User: How can a small helical protein cover a site where aromatic and aliphatic side chains lie among charged ones? The target is a core-binding (CB) domain-containing protein from the Microgenomates group, and the binder is a 68-residue minibinder.

Target: MPDTQSDSVKKDFIKYLDSLGLSPRSHKNYRSDLGYFLSWTILRIRSFGAYVESLTEVVPFLNKDLGREFKNYMTENSVPSKTINRRLSTLRHLSKFLTQSHVVDKDFAGGIENISSNYNKRPGINPVFNDFRSFLESEKVSPNTIKNYLSDIRHFLAWLENDNKQTGNLTN

Starting binder: MLTFEEVQEEVKKKMEEYLEDVRRRGRKKGYSDEEIEERVKNIRHVLSLFAILFALEVQDELEAEEEQ

Structure prediction before any mutation:
Amino acid sequence: MPDTQSDSVKKDFIKYLDSLGLSPRSHKNYRSDLGYFLSWTILRIRSFGAYVESLTEVVPFLNKDLGREFKNYMTENSVPSKTINRRLSTLRHLSKFLTQSHVVDKDFAGGIENISSNYNKRPGINPVFNDFRSFLESEKVSPNTIKNYLSDIRHFLAWLENDNKQTGNLTN
Amino acid sequence: MLTFEEVQEEVKKKMEEYLEDVRRRGRKKGYSDEEIEERVKNIRHVLSLFAILFALEVQDELEAEEEQ
């Protein structure tokens, strides 16, 4: 989970958003979109074996390839086009802020175009599970240990889905 | 609609509840506190990736319902 107390870059970006004169609804959306992008990025970086927790720590990994991967992730997971385009707008604000603040050298959101209204959804392939297995294998983790971790993951995910069906706390 | 931060916090709470159940099962099997906490530490690291994935998927579902 991101640690907001030590994340000075995130705090500064939120101040930047506050300076834009946005409605409360727009502030809520941008903060939620920032959280979504940050968490996706953390997931991606950790699946390659690097440990990061915050926007500050993520900064060195921000480049145009990552921005394109973020867009591809959302299209591959059938996210609605309006939601994709709103999240890309948040990404462009983040890139502009970080460039103007000299935190990054280049606009990592440049060239990432919005999704058109005739976008065709495709069945998604979630690479995180395969990336995680591959990482453990590259670290020479034993097959039995890998099997046990995957069992724990499957049990946890089934537990989360069963709890959500009974309570609806997450998807009411 | 919940914000992403609210979804993440709820998923984090559920992950910690699951880990407490892991602790309870370890104590019933007679493992030491040190053995239990080392296993919990390793499991938490692994599960945090999939907790993030689950939260992203929940948020996408909430966003899709809001557009309906």

Advisor: It has to bury the oily surface without gaps or crowding, while leaving polar groups either a partner or access to water. Every structure and binding effect here is computed, so each is a plausible estimate and none is a measurement. Each variant is compared with the parent sequence, the best design up to that point.

User: Binder F4, in helix 1, lies against target S32, G35, Y36 and S39, with a backbone hydrogen bond to S32. Is F4N a predicted gain, loss or neutral change for binding?

Advisor: A predicted loss. N4 hydrogen bonds to target S39 but gives up the ring's packing and the backbone bond. A small amide probably cannot cover the flat patch around target G35.

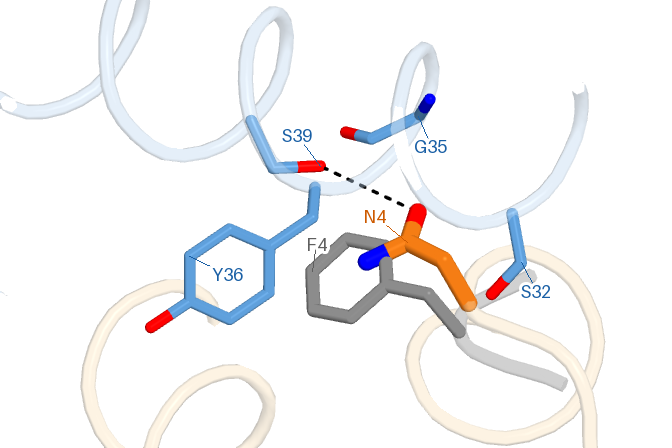
F4N beside target S32, G35, Y36 and S39, with the old side chain gray, the new one orange and target residues blue. These views use one predicted model apiece and draw its polar contacts as dashes; only those that persist from model to model count as bonds in the text.

User: Binder K12 touches target M1, and L53, in helix 2, meets target L43 and N126. Does K12E+L53A make a better binder?

Advisor: No, it is predicted to make a far worse one, with no reliable placement on the target. Trimming the leucine may remove useful packing, but that cannot be separated from the charge reversal.

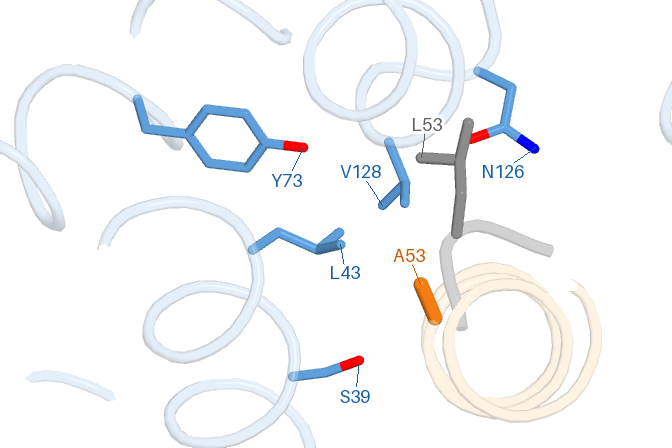
L53A with target S39, L43, Y73, N126 and V128.

User: Binder Q8, in helix 1, touches target M1 and hydrogen bonds to target S39. Does Q8E show enhanced affinity over the parent sequence?

Advisor: No, predicted affinity is greatly diminished. E8 holds no steady contact, the binder shifts, and its F4 loses target Y36 and S39 along with the backbone bond to S32. A carboxylate may be harder to accommodate here than a neutral amide.

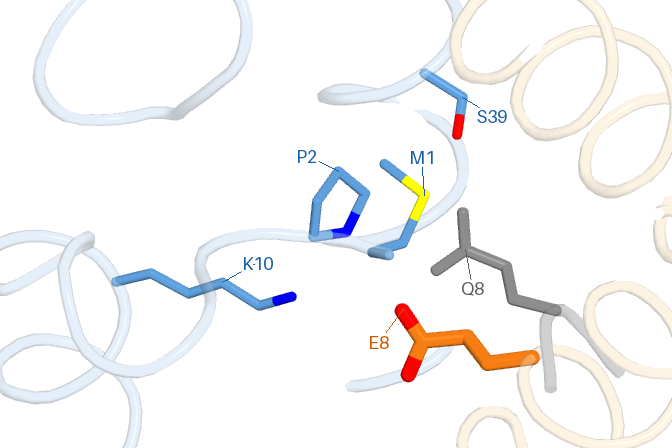
Q8E with target M1, P2, K10 and S39.

User: In helix 2, binder L56 rests on target Y36 and W40, while A64 only grazes target P80. Is L56W+A64W a stronger binder?

Advisor: No, it is expected to be much weaker, and its bound position is uncertain. An indole may be too bulky for the leucine's place beside two aromatic rings, though either tryptophan could be responsible.

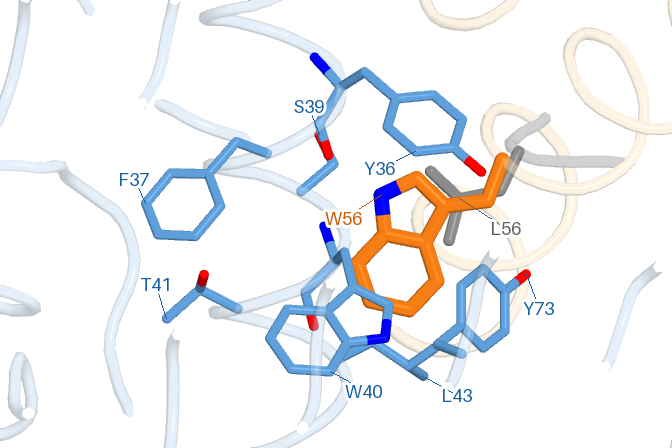
L56W, laid onto the parent's pose, near target Y36, W40, L43 and Y73.

User: Binder Y18, in helix 1, packs against target H155, F156 and W159 and hydrogen bonds to that histidine. Does Y18L raise, lower or preserve binding?

Advisor: It lowers predicted binding sharply. The binder moves, L18 meets target D152 instead, and binder K14 loses its salt bridge to target D163. Leucine probably lacks the broad face needed to span this aromatic cluster.

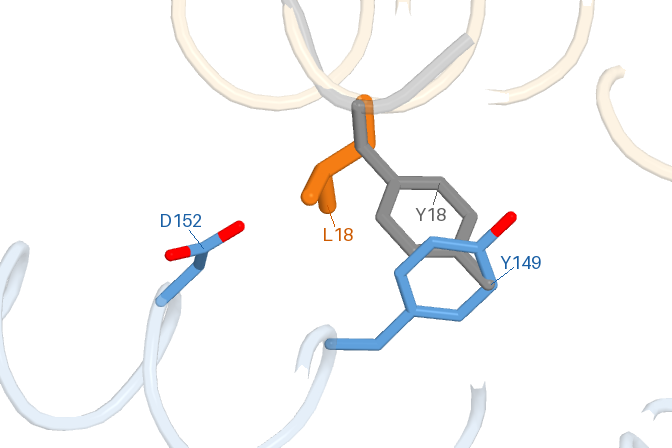
Y18L near target Y149 and D152, with the old binder laid onto the new pose.

User: Y18N replaces the same ring with an amide. How does predicted affinity change?

Advisor: It falls steeply, and no dependable pose emerges. Neither a smaller hydrophobic residue nor a small hydrogen-bonding one stands in for tyrosine, which suggests that the ring matters.

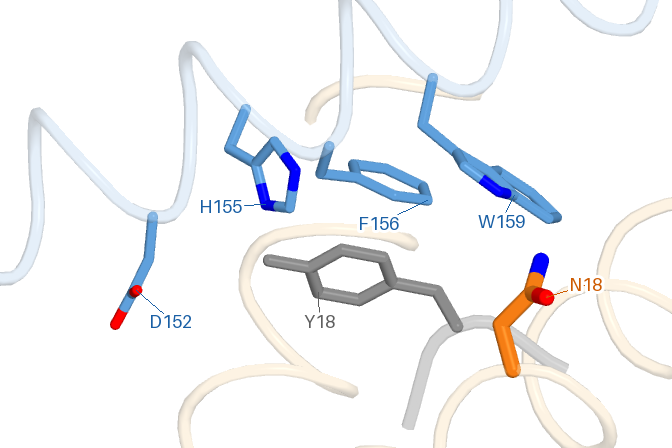
Y18N, laid onto the parent's pose, near target D152, H155, F156 and W159.

User: Binder F50, in helix 2, sits among target V128, F129, F132, I153 and L157. Would you label F50L a gain, a loss or neutral?

Advisor: A large loss in predicted binding. L50 reaches target I153 and F156 and leaves the rest of the pocket. It is still hydrophobic, so size and shape are the likely problem.

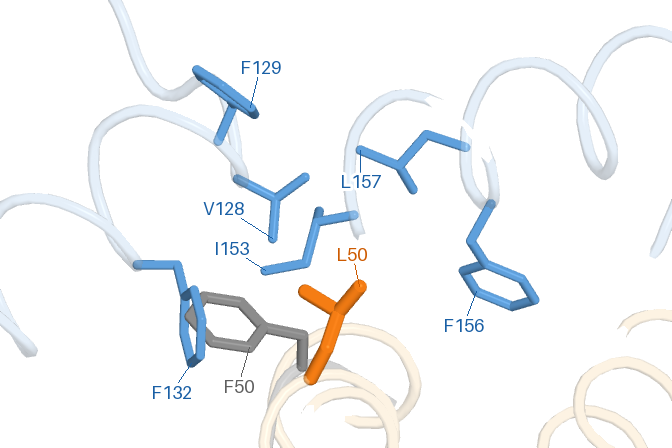
F50L among target V128, F129, F132, I153, F156 and L157.

User: F4Y adds a hydroxyl to the binder ring lying on target S32, G35, Y36 and S39. Does that make a better binder?

Advisor: Yes, it is predicted to, and this variant becomes the parent sequence. Y4 keeps the packing and backbone bond and adds a hydrogen bond to target S39. Elsewhere, binder T3 gains target S32 and binder L49 gains target F135. Since N4 also bonds to S39, that bond seems to pay only when the ring stays.

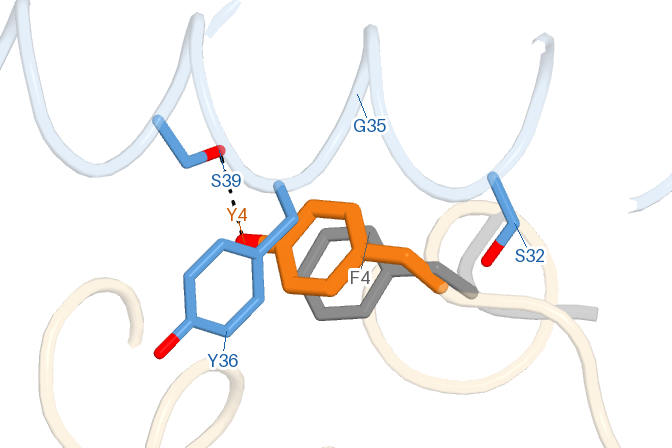
F4Y with target S32, G35, Y36 and S39.

User: Binder K12 contacts target M1, and binder L56 contacts target Y36 and W40. Is affinity enhanced in K12F+L56T?

Advisor: No, modelled affinity is much diminished. F12 finds no lasting partner, T56 keeps only target Y36, and binder Q8 loses its bond to target S39. Short, polar threonine may cover the aromatic pair poorly, but neither substitution is isolated.

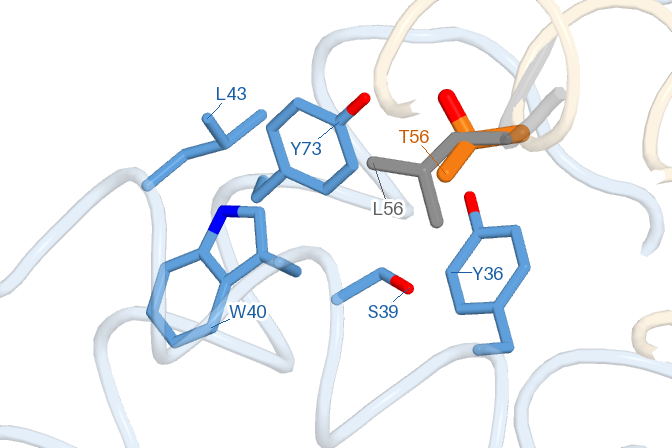
L56T with target Y36, S39, W40, L43 and Y73.

User: Binder V46, in helix 2, nestles against target F132, Y149 and I153. Is V46Y a stronger binder?

Advisor: No, the prediction is a far weaker one, without a well-defined bound arrangement. A space that suits compact valine probably has no room for a phenol ring.

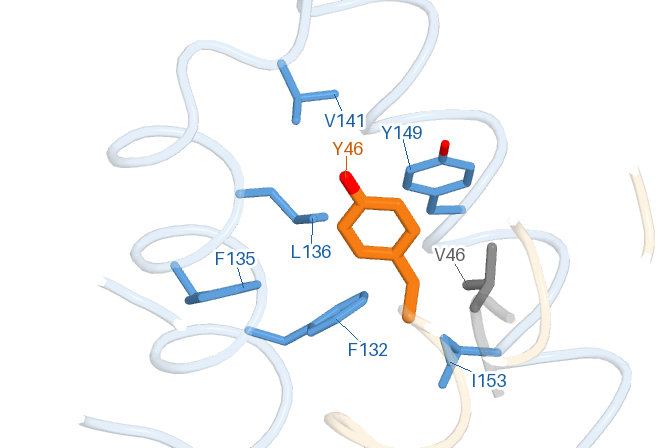
V46Y with target F132, F135, L136, Y149 and I153.

User: Q8S shortens the binder glutamine that reaches target M1 and S39. Does it raise, lower or preserve binding?

Advisor: It lowers expected binding greatly, and the binder cannot be placed with confidence. Together with Q8E, this suggests that both length and neutrality matter, although there are no trustworthy new contacts to confirm it.

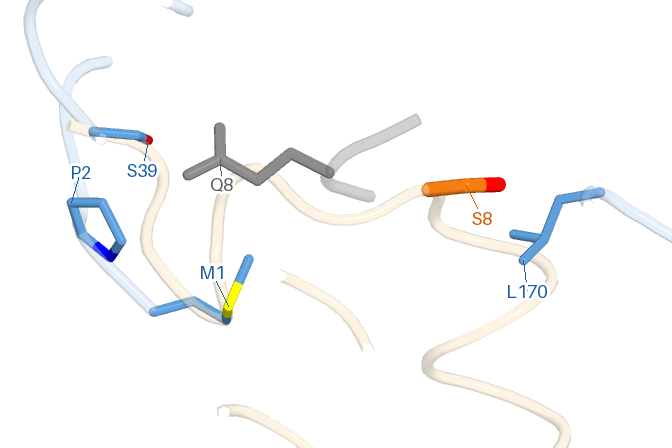
Q8S, laid onto the parent's pose, near target M1, P2, S39 and L170.

User: In helix 2, binder E57 touches target V128 and sits near the like charge of target D131. Binder D60 packs against target Y36 and V79, hydrogen bonds to that tyrosine and pairs with target R87. Describe the change in predicted affinity from E57K+D60G.

Advisor: It falls a long way. K57 keeps target V128, forms a salt bridge with D131 and hydrogen bonds to N77, but G60 makes no steady contact. Losing the aspartate's network, perhaps with a helix loosened by glycine, plausibly outweighs the lysine's new contacts, though the pair leaves that open.

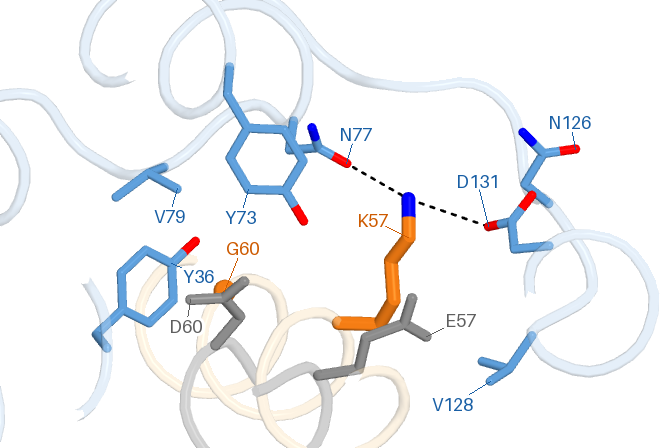
E57K+D60G with target Y36, N77, V79, V128 and D131.

User: In the parent sequence carrying Y4, binder F50 touches target V128, F132, I153, F156 and L157. Is F50L a gain, a loss or neutral here?

Advisor: Again a large predicted loss. L50 retains target F132, I153 and L157 but misses V128 and F156. In both backgrounds leucine appears to underfill the pocket.

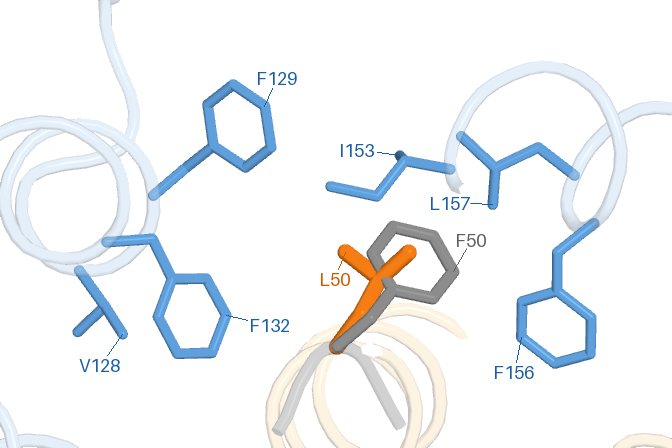
F50L with target V128, F129, F132, I153, F156 and L157.

User: E57Y replaces the binder glutamate next to target V128 and D131. Does it make a better binder?

Advisor: Yes, according to the prediction, and it joins F4Y in the parent sequence. Y57 still rests on target V128, without the charge repulsion from D131. That relief is the likely benefit, even though binder T3 and K12 lose their respective contacts with target S32 and M1.

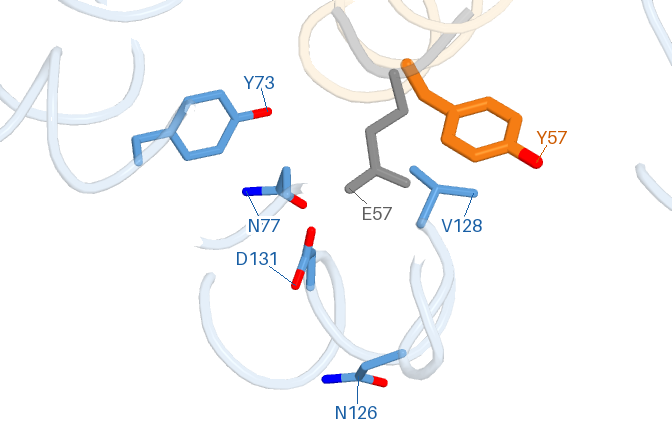
E57Y with target Y73, N77, N126, V128 and D131.

User: Binder Y4 covers target S32, G35, Y36 and S39 and hydrogen bonds to both serines. Binder I52, in helix 2, touches target S39 and L43. Does Y4F+I52P show enhanced affinity over the parent sequence?

Advisor: Yes, predicted affinity is enhanced, so the parent sequence now carries F4, P52 and Y57. F4 keeps the packing and backbone bond, P52 touches only target L43, and neither binder F4 nor Q8 hydrogen bonds to target S39. Binder L49 gains target Y149, binder F54 gains target I125, and binder E63 is no longer close to target D33.

Proline usually disturbs a helix, and here it may adjust how helix 2 sits. That remains a guess, because I52P never appears alone and the local contacts do not explain the gain.

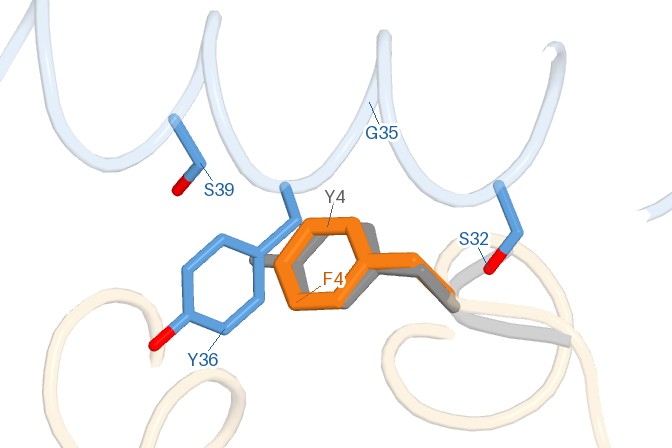
Y4F with target S32, G35, Y36 and S39.

User: Binder V46 now touches target Y149 and I153, while nearby binder S48 has no consistent target contact. Is V46F+S48M a stronger binder?

Advisor: No, it is computed to be far weaker. F46 meets the same residues and M48 finds no steady partner, while binder L49 trades target F132 and Y149 for F135. As with V46Y, a ring may crowd this spot, although the methionine could contribute.

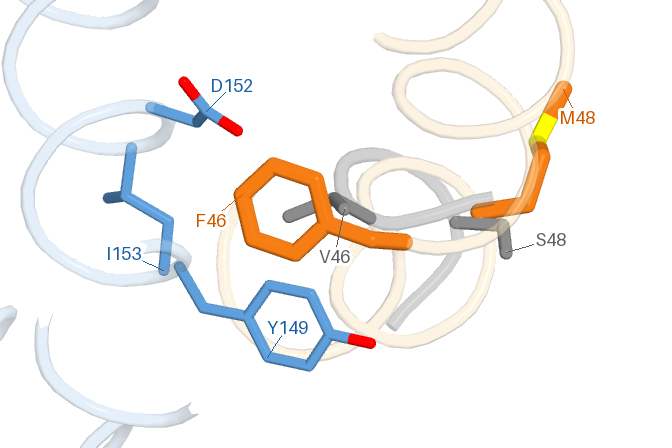
V46F+S48M with target Y149, D152 and I153.

User: Binder F54, in helix 2, lies against target I125, F156, L157 and L160. Does F54W raise, lower or preserve binding?

Advisor: It roughly preserves predicted binding, and the parent sequence keeps F54. W54 holds target I125, L157 and L160 but loses F156. The patch seems to accept a larger ring without rewarding it.

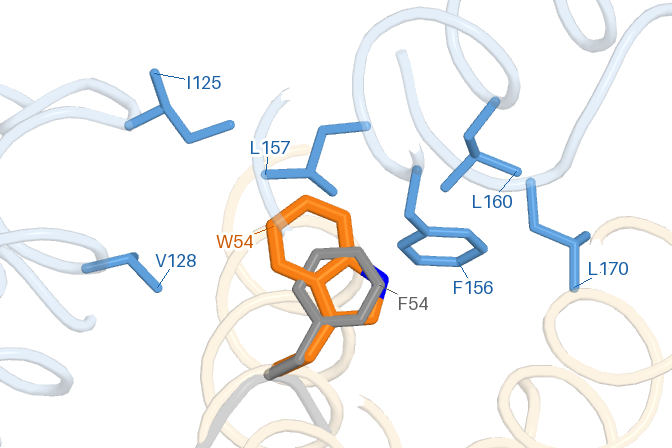
F54W with target I125, F156, L157 and L160.

User: Binder D60 still engages target Y36, V79 and R87. What happens to predicted affinity with D60S?

Advisor: It drops sharply. S60 merely brushes target Y36, V79 and P123. Binder E63 takes up target R87 but leaves T83 and R86. This single substitution supports the idea that the carboxylate anchors the polar network, consistent with E57K+D60G.

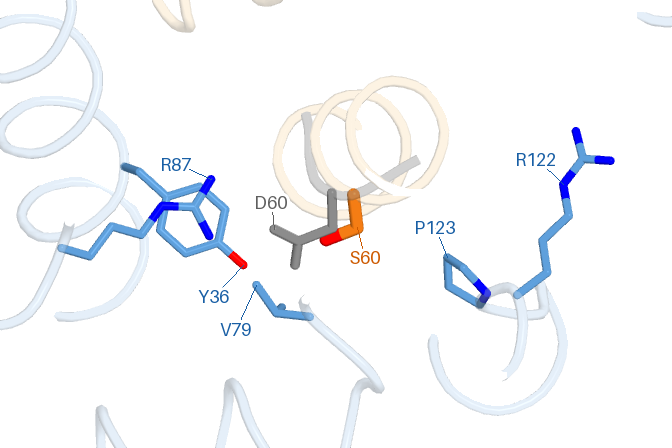
D60S with target Y36, V79, R87, R122 and P123.

User: Which design comes out best overall?

Advisor: The one carrying I52P+E57Y, with position 4 back at phenylalanine. It is predicted to bind far better than the start, and its interface is modelled with confidence.

Final binder: MLTFEEVQEEVKKKMEEYLEDVRRRGRKKGYSDEEIEERVKNIRHVLSLFAPLFALYVQDELEAEEEQ

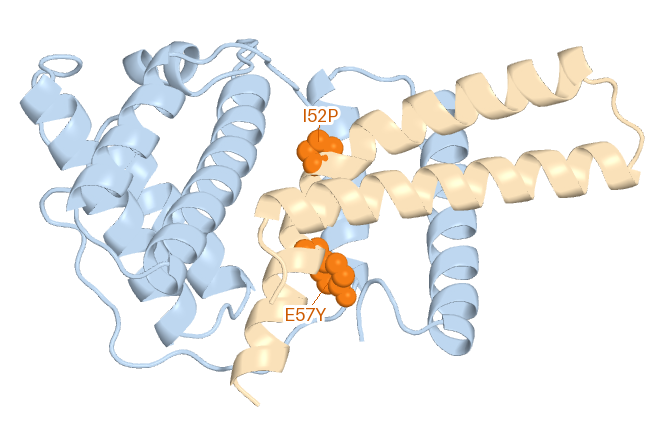
The final complex, with the target pale blue, the binder pale orange and the side chains changed by I52P+E57Y as orange spheres.

User: What does this target want from a binder?

Advisor: The predictions favor aromatic rings at three binder positions: F or Y at 4 over target G35 and Y36, Y18 against target H155, F156 and W159, and F50 in the pocket around target F132 and I153. Binder position 54 accepts F or W, while 46 appears to need something compact like valine. They also favor keeping binder Q8, although its hydrogen bond is absent from the best design, and, on evidence from paired substitutions only, L53 and L56.

Along helix 2, they favor binder D60 facing target Y36 and R87, and tyrosine over glutamate at 57, near target D131. Binder P52 belongs to the best design, but its separate effect is unknown. The changes to avoid are replacing the anchoring rings with smaller side chains, adding bulk at 46 and removing the carboxylate at 60.